The binder covers a stretch of strands and adjoining loops on an MBL fold metallo-hydrolase from Eubacteriales, whose sequence here may represent just one domain. The binder itself is an 86-residue helical miniprotein. Every structure and effect described comes from a predictive model, and no binding was measured.

Target sequence: MKFTVLGSGSAGNCYLLQNRDETLILECGLPYKTIIKGLNFNLIDVAGCLVTHEHKDHSKAIKELISNGIDVYSSSGTLRQ

Starting binder: NMLERAKNMVREARTYAFSKLVKVLRAHPGEGYRRLVKDAKETSEELLRQVDEAKSEKEVDVVFKTMIQNLIRIMKAFAAEWERNQ

A model of the two together, with the target as the first chain:
Amino acid sequence: MKFTVLGSGSAGNCYLLQNRDETLILECGLPYKTIIKGLNFNLIDVAGCLVTHEHKDHSKAIKELISNGIDVYSSSGTLRQ
Amino acid sequence: NMLERAKNMVREARTYAFSKLVKVLRAHPGEGYRRLVKDAKETSEELLRQVDEAKSEKEVDVVFKTMIQNLIRIMKAFAAEWERNQ
Repeated sequence: MKFTVLGSGSAGNCYLLQNRDETLILECGLPYKTIIKGLNFNLIDVAGCLVTHEHKDHSKAIKELISNGIDVYSSSGTLRQ
Repeated sequence: NMLERAKNMVREARTYAFSKLVKVLRAHPGEGYRRLVKDAKETSEELLRQVDEAKSEKEVDVVFKTMIQNLIRIMKAFAAEWERNQ
């Protein structure tokens, strides 16, 4: 089990909660390519992404995550393709 | 050891994720959001008890999966409450 900080603060927030079977992305305020690089390009076991703020330093990659089949759970609802 | 490392990872993730969630919920006025704050805090404390009581890495893994399920559940309830108040 692993907790990874990909970014924090005004530069962009993004965190990974990982076990053997699944990954949950917390905030997606980094470029999509940066997030995917942090996942070592493994999208199969991503359970979803939680976004707690609509500001772009938490939400930058929403469109790309959704387009790639990753559900986003936010204050304005569940976003999926 | 591996068990304590697994427990500490879940404790840190619990503290971070539920702290952020409670902070966001508290920013909104109303009884619905206050109930969600209470739900989030009680859920977080129950997860801590489950981590403390876990006797194997497999049991810690179950607590981790339960934590993810509860974070998703509360975020869905947050979205429903936000929509109700628009």

The model cannot place the starting binder on the target with confidence. Each mutant is built from the running best and compared with it, and every replacement is in the binder.

What does Lys20→Ile/Trp82→Tyr, in helices 1 and 3, do to the starting design?

Prediction: Computed binding goes up sharply, and this mutant becomes the running best. The binder now has a defined position. Ile20 nestles among the target's Tyr15, Leu26, Glu27, Leu50 and Thr52, while Tyr82 rests against its Gly77. That largely nonpolar pocket plausibly suits isoleucine better than charged lysine, though the credit belongs to the pair.

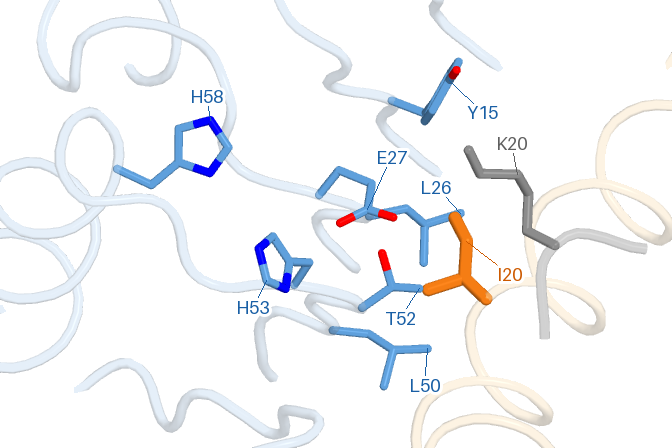
Lys20→Ile near the target's Tyr15, Leu26, Glu27, Leu50 and Thr52, with the old side chain gray, the new one orange and target residues blue. In every panel, a dashed line is a polar contact in that particular model; the text goes by what most predictions agree on, which may be fewer bonds.

How does Ala13→Val fare in helix 1?

Prediction: Predicted affinity decreases steeply. Valine keeps alanine's contact with the target's Phe3 and adds Leu17, but the binder's Glu12 and Tyr16 lose Phe3. There may be room here only for a small side chain.

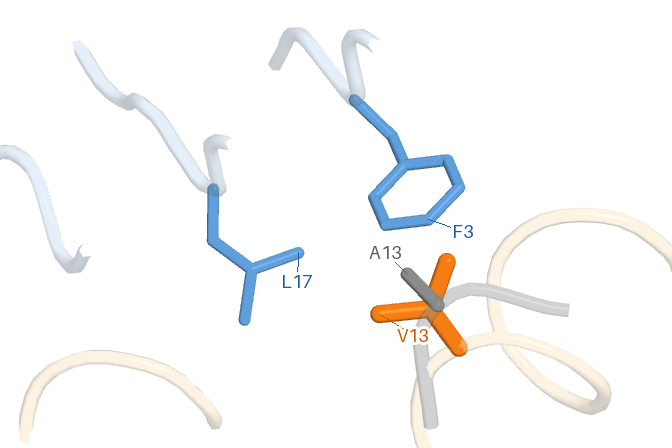
Ala13→Val beside the target's Phe3 and Leu17.

What follows from Leu21→Tyr/Lys65→Ala, in helices 1 and 3?

Prediction: The modelled interface deteriorates badly. Tyrosine meets the target's Leu50 as leucine did. Alanine, however, gives up lysine's salt bridge to the target's Asp21 and only grazes Asn19. Losing that charge pair is a possible cause, as is the added bulk of tyrosine.

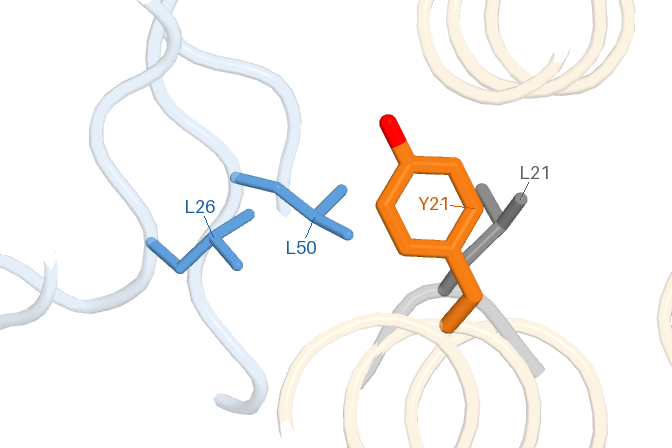
Leu21→Tyr with the target's Leu26 and Leu50.

Does Asp61→Glu, in helix 3, make a difference?

Prediction: Computed binding goes up, and Glu61 joins the running best. Aspartate made a hydrogen bond to the backbone of the target's Met1, whereas glutamate lies against that residue. The extra methylene may allow a more comfortable fit while preserving the charge.

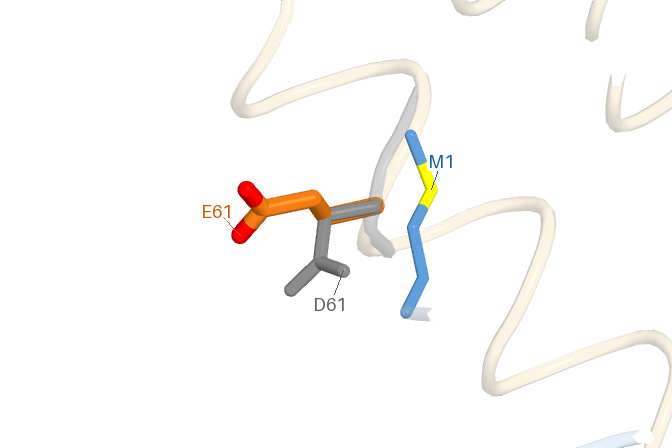
Asp61→Glu next to the target's Met1.

What happens with Val24→Ser/Phe64→Leu/Lys76→Arg, spread over helices 1 and 3?

Prediction: A large decrease in predicted affinity follows, and the binder loses its defined position. Val24 had touched the target's Leu50, Thr52 and Ser74, and Phe64 its Met1, Leu17, Gln18 and Asn19. Lys76 only brushed the target's Tyr73, so the lost nonpolar surface at the other two sites is the likelier explanation.

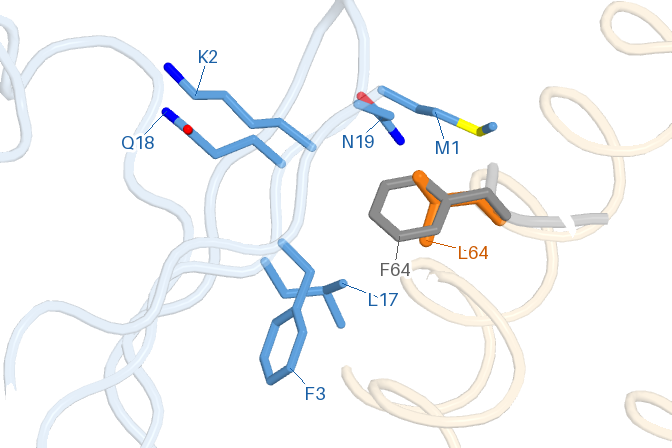
Phe64→Leu near the target's Met1, Leu17, Gln18 and Asn19.

What do the charges of Phe64→Lys/Met75→Glu do in helix 3?

Prediction: Computed binding goes far down, with no reliable placement of the binder. Besides removing the Phe64 ring, this mutant takes Met75 from among the target's Leu24, Gly48, Leu50 and Tyr73. Burying a charge at either site is probably costly, because it must shed water.

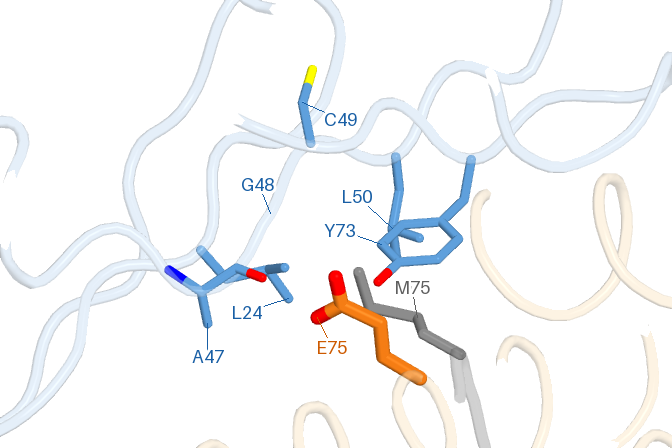
Met75→Glu among the target's Leu24, Gly48, Leu50 and Tyr73.

How about Lys23→Arg in helix 1 with two helix 3 replacements, Lys23→Arg/Phe64→Leu/Ile68→Leu in full?

Prediction: The modelled interface deteriorates greatly. Arginine retains lysine's contact with the target's Thr52. Leu64 holds the target's Met1 and Leu17 but misses Gln18 and Asn19, and Leu68 trades Gln18 for Glu22. The binder's Lys65 also loses its salt bridge. Shape appears to matter even when chemical character is conserved.

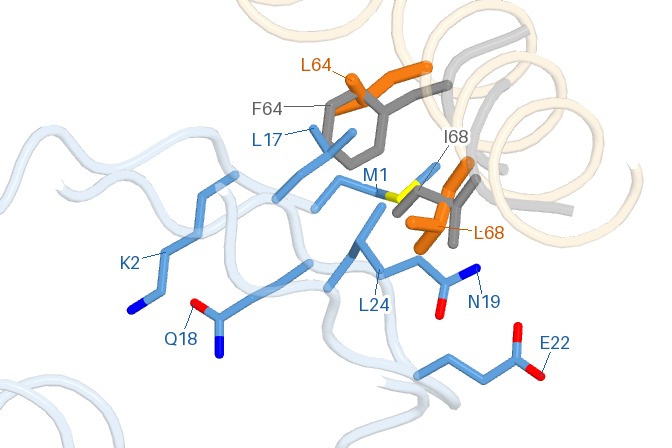
Ile68→Leu and Phe64→Leu near the target's Met1, Leu17, Gln18, Asn19, Glu22 and Leu24.

What is the effect of Phe64→Asn alone?

Prediction: Predicted affinity decreases sharply. Asparagine still touches the target's Met1 and forms a hydrogen bond to the Gln18 backbone, but loses Leu17 and Asn19. This single replacement suggests that a hydrogen bond cannot make up for the ring's broad nonpolar face.

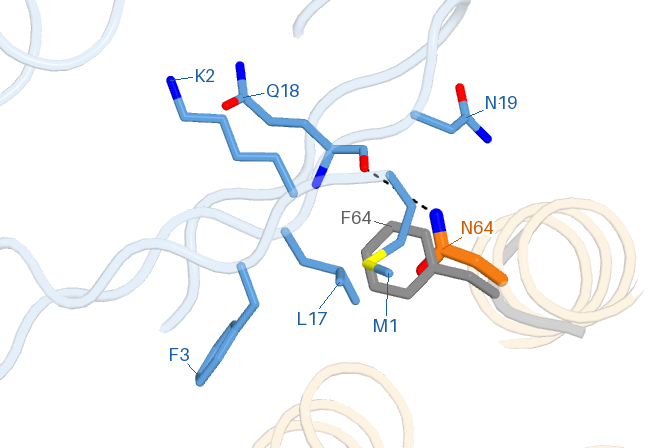
Phe64→Asn near the target's Met1, Leu17, Gln18 and Asn19.

Where does Ala13→Lys/Ala27→Thr, both in helix 1, lead?

Prediction: Computed binding goes down steeply, and the binder's position becomes uncertain. The alanines had sat against the target's Phe3 and Ser75, respectively. Long, charged lysine probably crowds the Phe3 site, although threonine may contribute.

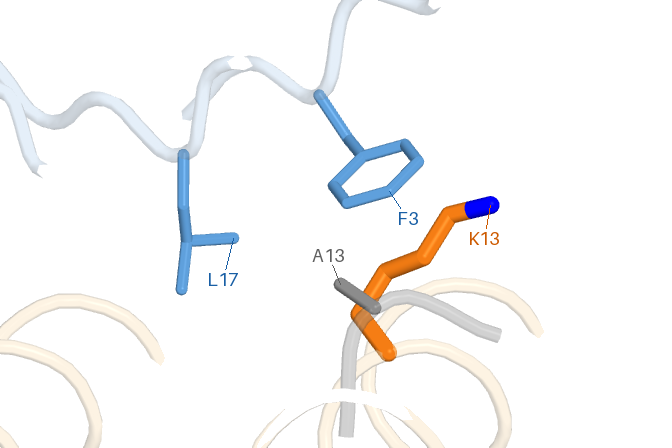
Ala13→Lys beside the target's Phe3 and Leu17.

What comes of Glu12→Asp/Ala27→Gln/Tyr82→Pro, in helices 1 and 3?

Prediction: The result is a large decrease in predicted affinity. Gln27 gains a hydrogen bond to the target's Ser75, but shorter Asp12 hardly reaches its Phe3. Proline, which tends to disrupt helices, loses tyrosine's hydrogen bond to the target's Ser76 backbone and its contacts with Gly77 and Thr78. The binder's His28 also loses its hydrogen bonds to the backbone of the target's Ser74 and Ser75.

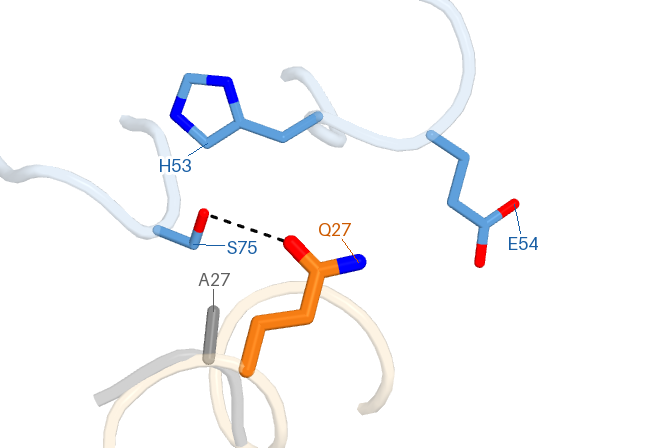
Ala27→Gln near the target's His53, Glu54 and Ser75.

How does Glu61→Ile, in helix 3, compare?

Prediction: Computed binding goes down. Both side chains touch the target's Met1, so the contacts do not explain the difference. Perhaps this site prefers a flexible, polar side chain.

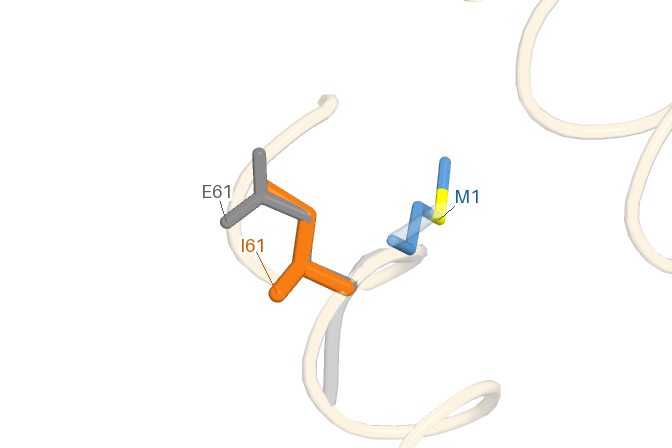
Glu61→Ile next to the target's Met1.

What does Val24→Ala do by itself?

Prediction: The modelled interface deteriorates markedly. Valine fitted against the target's Leu50, Thr52 and Ser74, while alanine merely skims Val51, Thr52 and Ser75. The binder's His28 loses its hydrogen bond to the target's Ser74. Valine's particular size may keep this region in register.

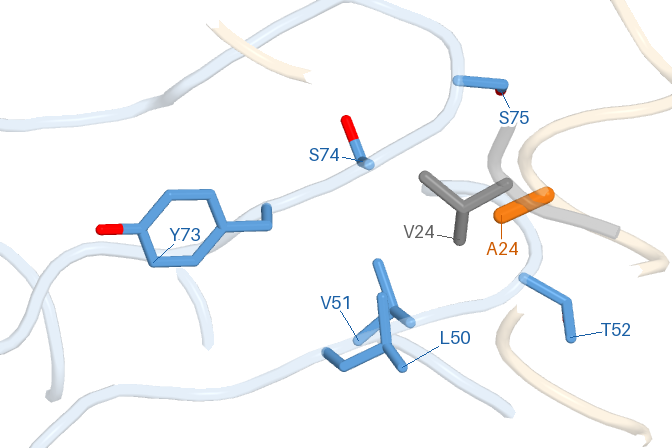
Val24→Ala near the target's Leu50, Val51, Thr52, Ser74 and Ser75.

What is the outcome of Ala6→Glu/Met75→Phe, in helices 1 and 3?

Prediction: Predicted affinity decreases greatly. Glu6 reaches the target's Met1 more fully than alanine did. Phe75 keeps the target's Leu24, Leu50 and Tyr73 but loses Gly48, and the His28 bond to the target's Ser74 disappears. A rigid ring may fit less well than pliable methionine, though Glu6 could share the blame.

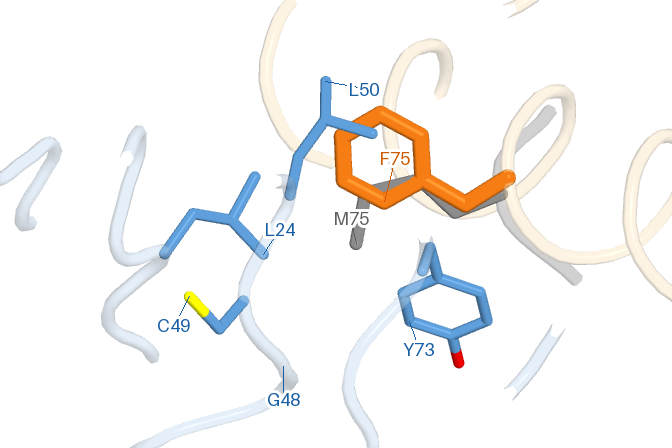
Met75→Phe among the target's Leu24, Gly48, Leu50 and Tyr73.

How does the model respond to Val24→Leu/Ala79→Leu/Tyr82→His, in helices 1 and 3?

Prediction: Down goes computed binding, by a wide margin. Leu24 exchanges the target's Thr52 for Tyr73 and Ser75. Leu79 loses the target's Tyr73, and His82 keeps only its Gly77. The larger leucines may displace the binder, whose Ile20, His28 and Met75 also lose contacts.

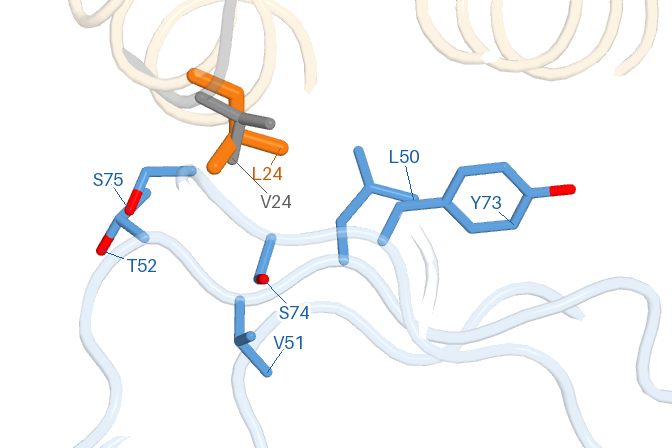
Val24→Leu near the target's Leu50, Thr52, Tyr73, Ser74 and Ser75.

What about Leu21→Ile/Phe64→Ile, in helices 1 and 3?

Prediction: The modelled interface deteriorates severely. Ile21 preserves the contact with the target's Leu50, but Ile64 touches only its Met1, leaving Leu17, Gln18 and Asn19. As with the other replacements of Phe64, the missing ring is a likely cause.

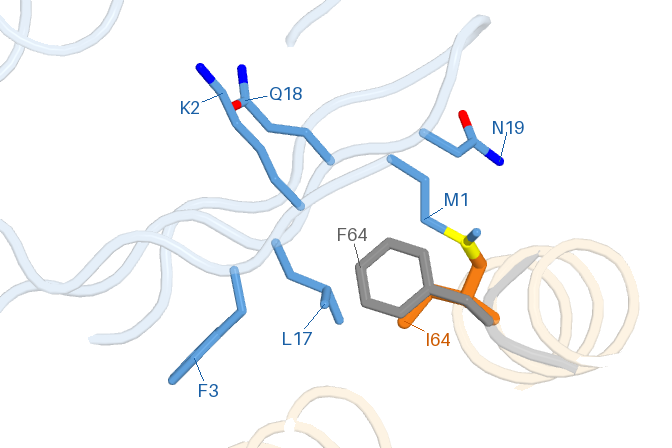
Phe64→Ile near the target's Met1, Leu17, Gln18 and Asn19.

What results from Ala13→Arg/Tyr82→Met, in helices 1 and 3?

Prediction: Predicted affinity decreases sharply, and no dependable binding position remains. Arginine brings bulk and charge to where alanine met the target's Phe3. Methionine removes the ring that lay on its Gly77 and Thr78. Either could be responsible.

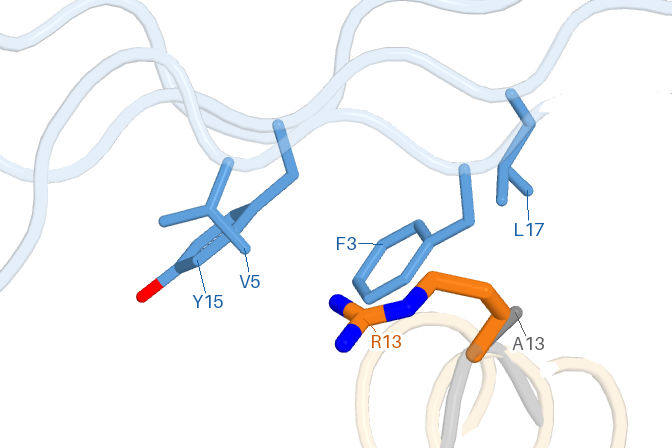
Ala13→Arg laid onto the earlier design's pose, near the target's Phe3, Val5, Tyr15 and Leu17.

How does Asp39→Glu/Ala79→Gly/Tyr82→Trp, in helices 2 and 3, turn out?

Prediction: The modelled interface improves, and all three replacements enter the running best. Position 39 makes no lasting target contact before or after. Glycine largely withdraws from the target's Tyr73 and Thr78, while tryptophan covers Gly77 and Thr78 without tyrosine's hydrogen bond. Glycine might make room for the larger ring, but the contacts, which also thin at the binder's Val24 and Phe64, do not explain the gain.

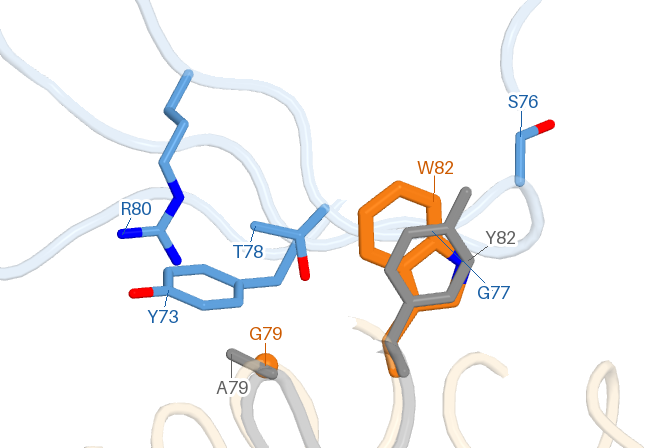
Tyr82→Trp and Ala79→Gly near the target's Tyr73, Ser76, Gly77, Thr78 and Arg80.

What does Ala13→Lys/Leu21→Ile/Leu71→Phe bring to helices 1 and 3?

Prediction: Computed binding goes far down, leaving the binder without a settled position. The original residues touched the target's Phe3, Leu50 and Leu24, respectively. Lys13 is a natural suspect given the earlier mutants, though the other replacements may add to the loss.

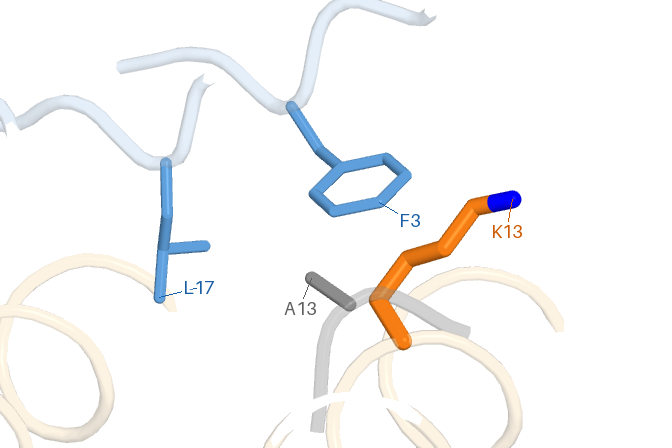
Ala13→Lys with the target's Phe3 and Leu17.

What changes with Leu21→Trp/Lys65→Asp, in helices 1 and 3?

Prediction: Predicted affinity decreases. Tryptophan stays in touch with the target's Leu50. Asp65 replaces the salt bridge to the target's Asp21 with a hydrogen bond to Asn19. Bringing like charges together may be unfavorable, but its effect cannot be separated from tryptophan's.

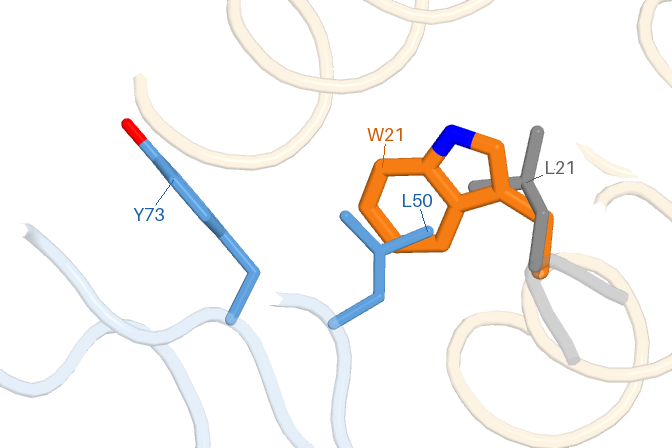
Leu21→Trp beside the target's Leu50 and Tyr73.

The overall best design carries Lys20→Ile/Asp39→Glu/Asp61→Glu/Ala79→Gly/Trp82 retained, position 82 having passed through tyrosine and back. Its interface is confidently modelled, and its predicted affinity is far above that of the start.

Final binder: NMLERAKNMVREARTYAFSILVKVLRAHPGEGYRRLVKEAKETSEELLRQVDEAKSEKEVEVVFKTMIQNLIRIMKAFGAEWERNQ

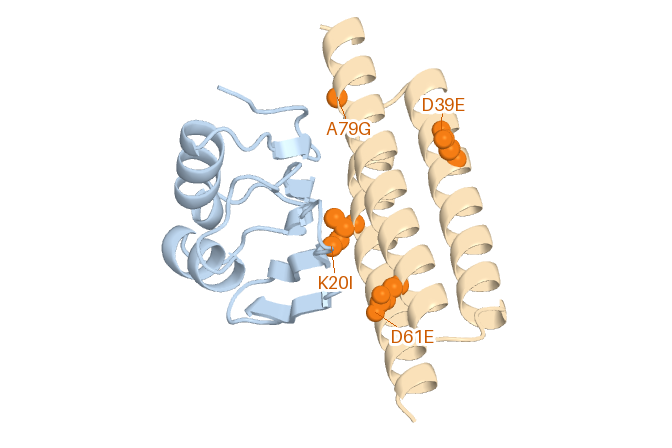
The whole final complex, with the target pale blue, the binder pale orange and side chains that differ from the start as orange spheres.

The predictions favor a closely fitted nonpolar interface built from helices 1 and 3. In helix 1, they favor Ile20 in the pocket around the target's Tyr15, Leu26 and Leu50, small Ala13 against its Phe3, and medium-sized Val24 by its Thr52 and Ser74. In helix 3, they favor aromatic Phe64 over the target's Met1 and Leu17, flexible Met75 between its Leu24 and Tyr73, and tryptophan or tyrosine at position 82 on its Gly77 loop. The support for positions 20, 75 and 82 comes only from combined replacements.

Polar residues complete the modelled fit. The binder's His28 bonds to the backbone of the target's Ser74 and Ser75, and Glu61 lies by its Met1. The binder's Lys65 and Glu83 pair with the target's Asp21 and Arg80, respectively. The predictions argue against enlarging Ala13, resizing Val24, removing the Phe64 ring or putting charges into the nonpolar sites.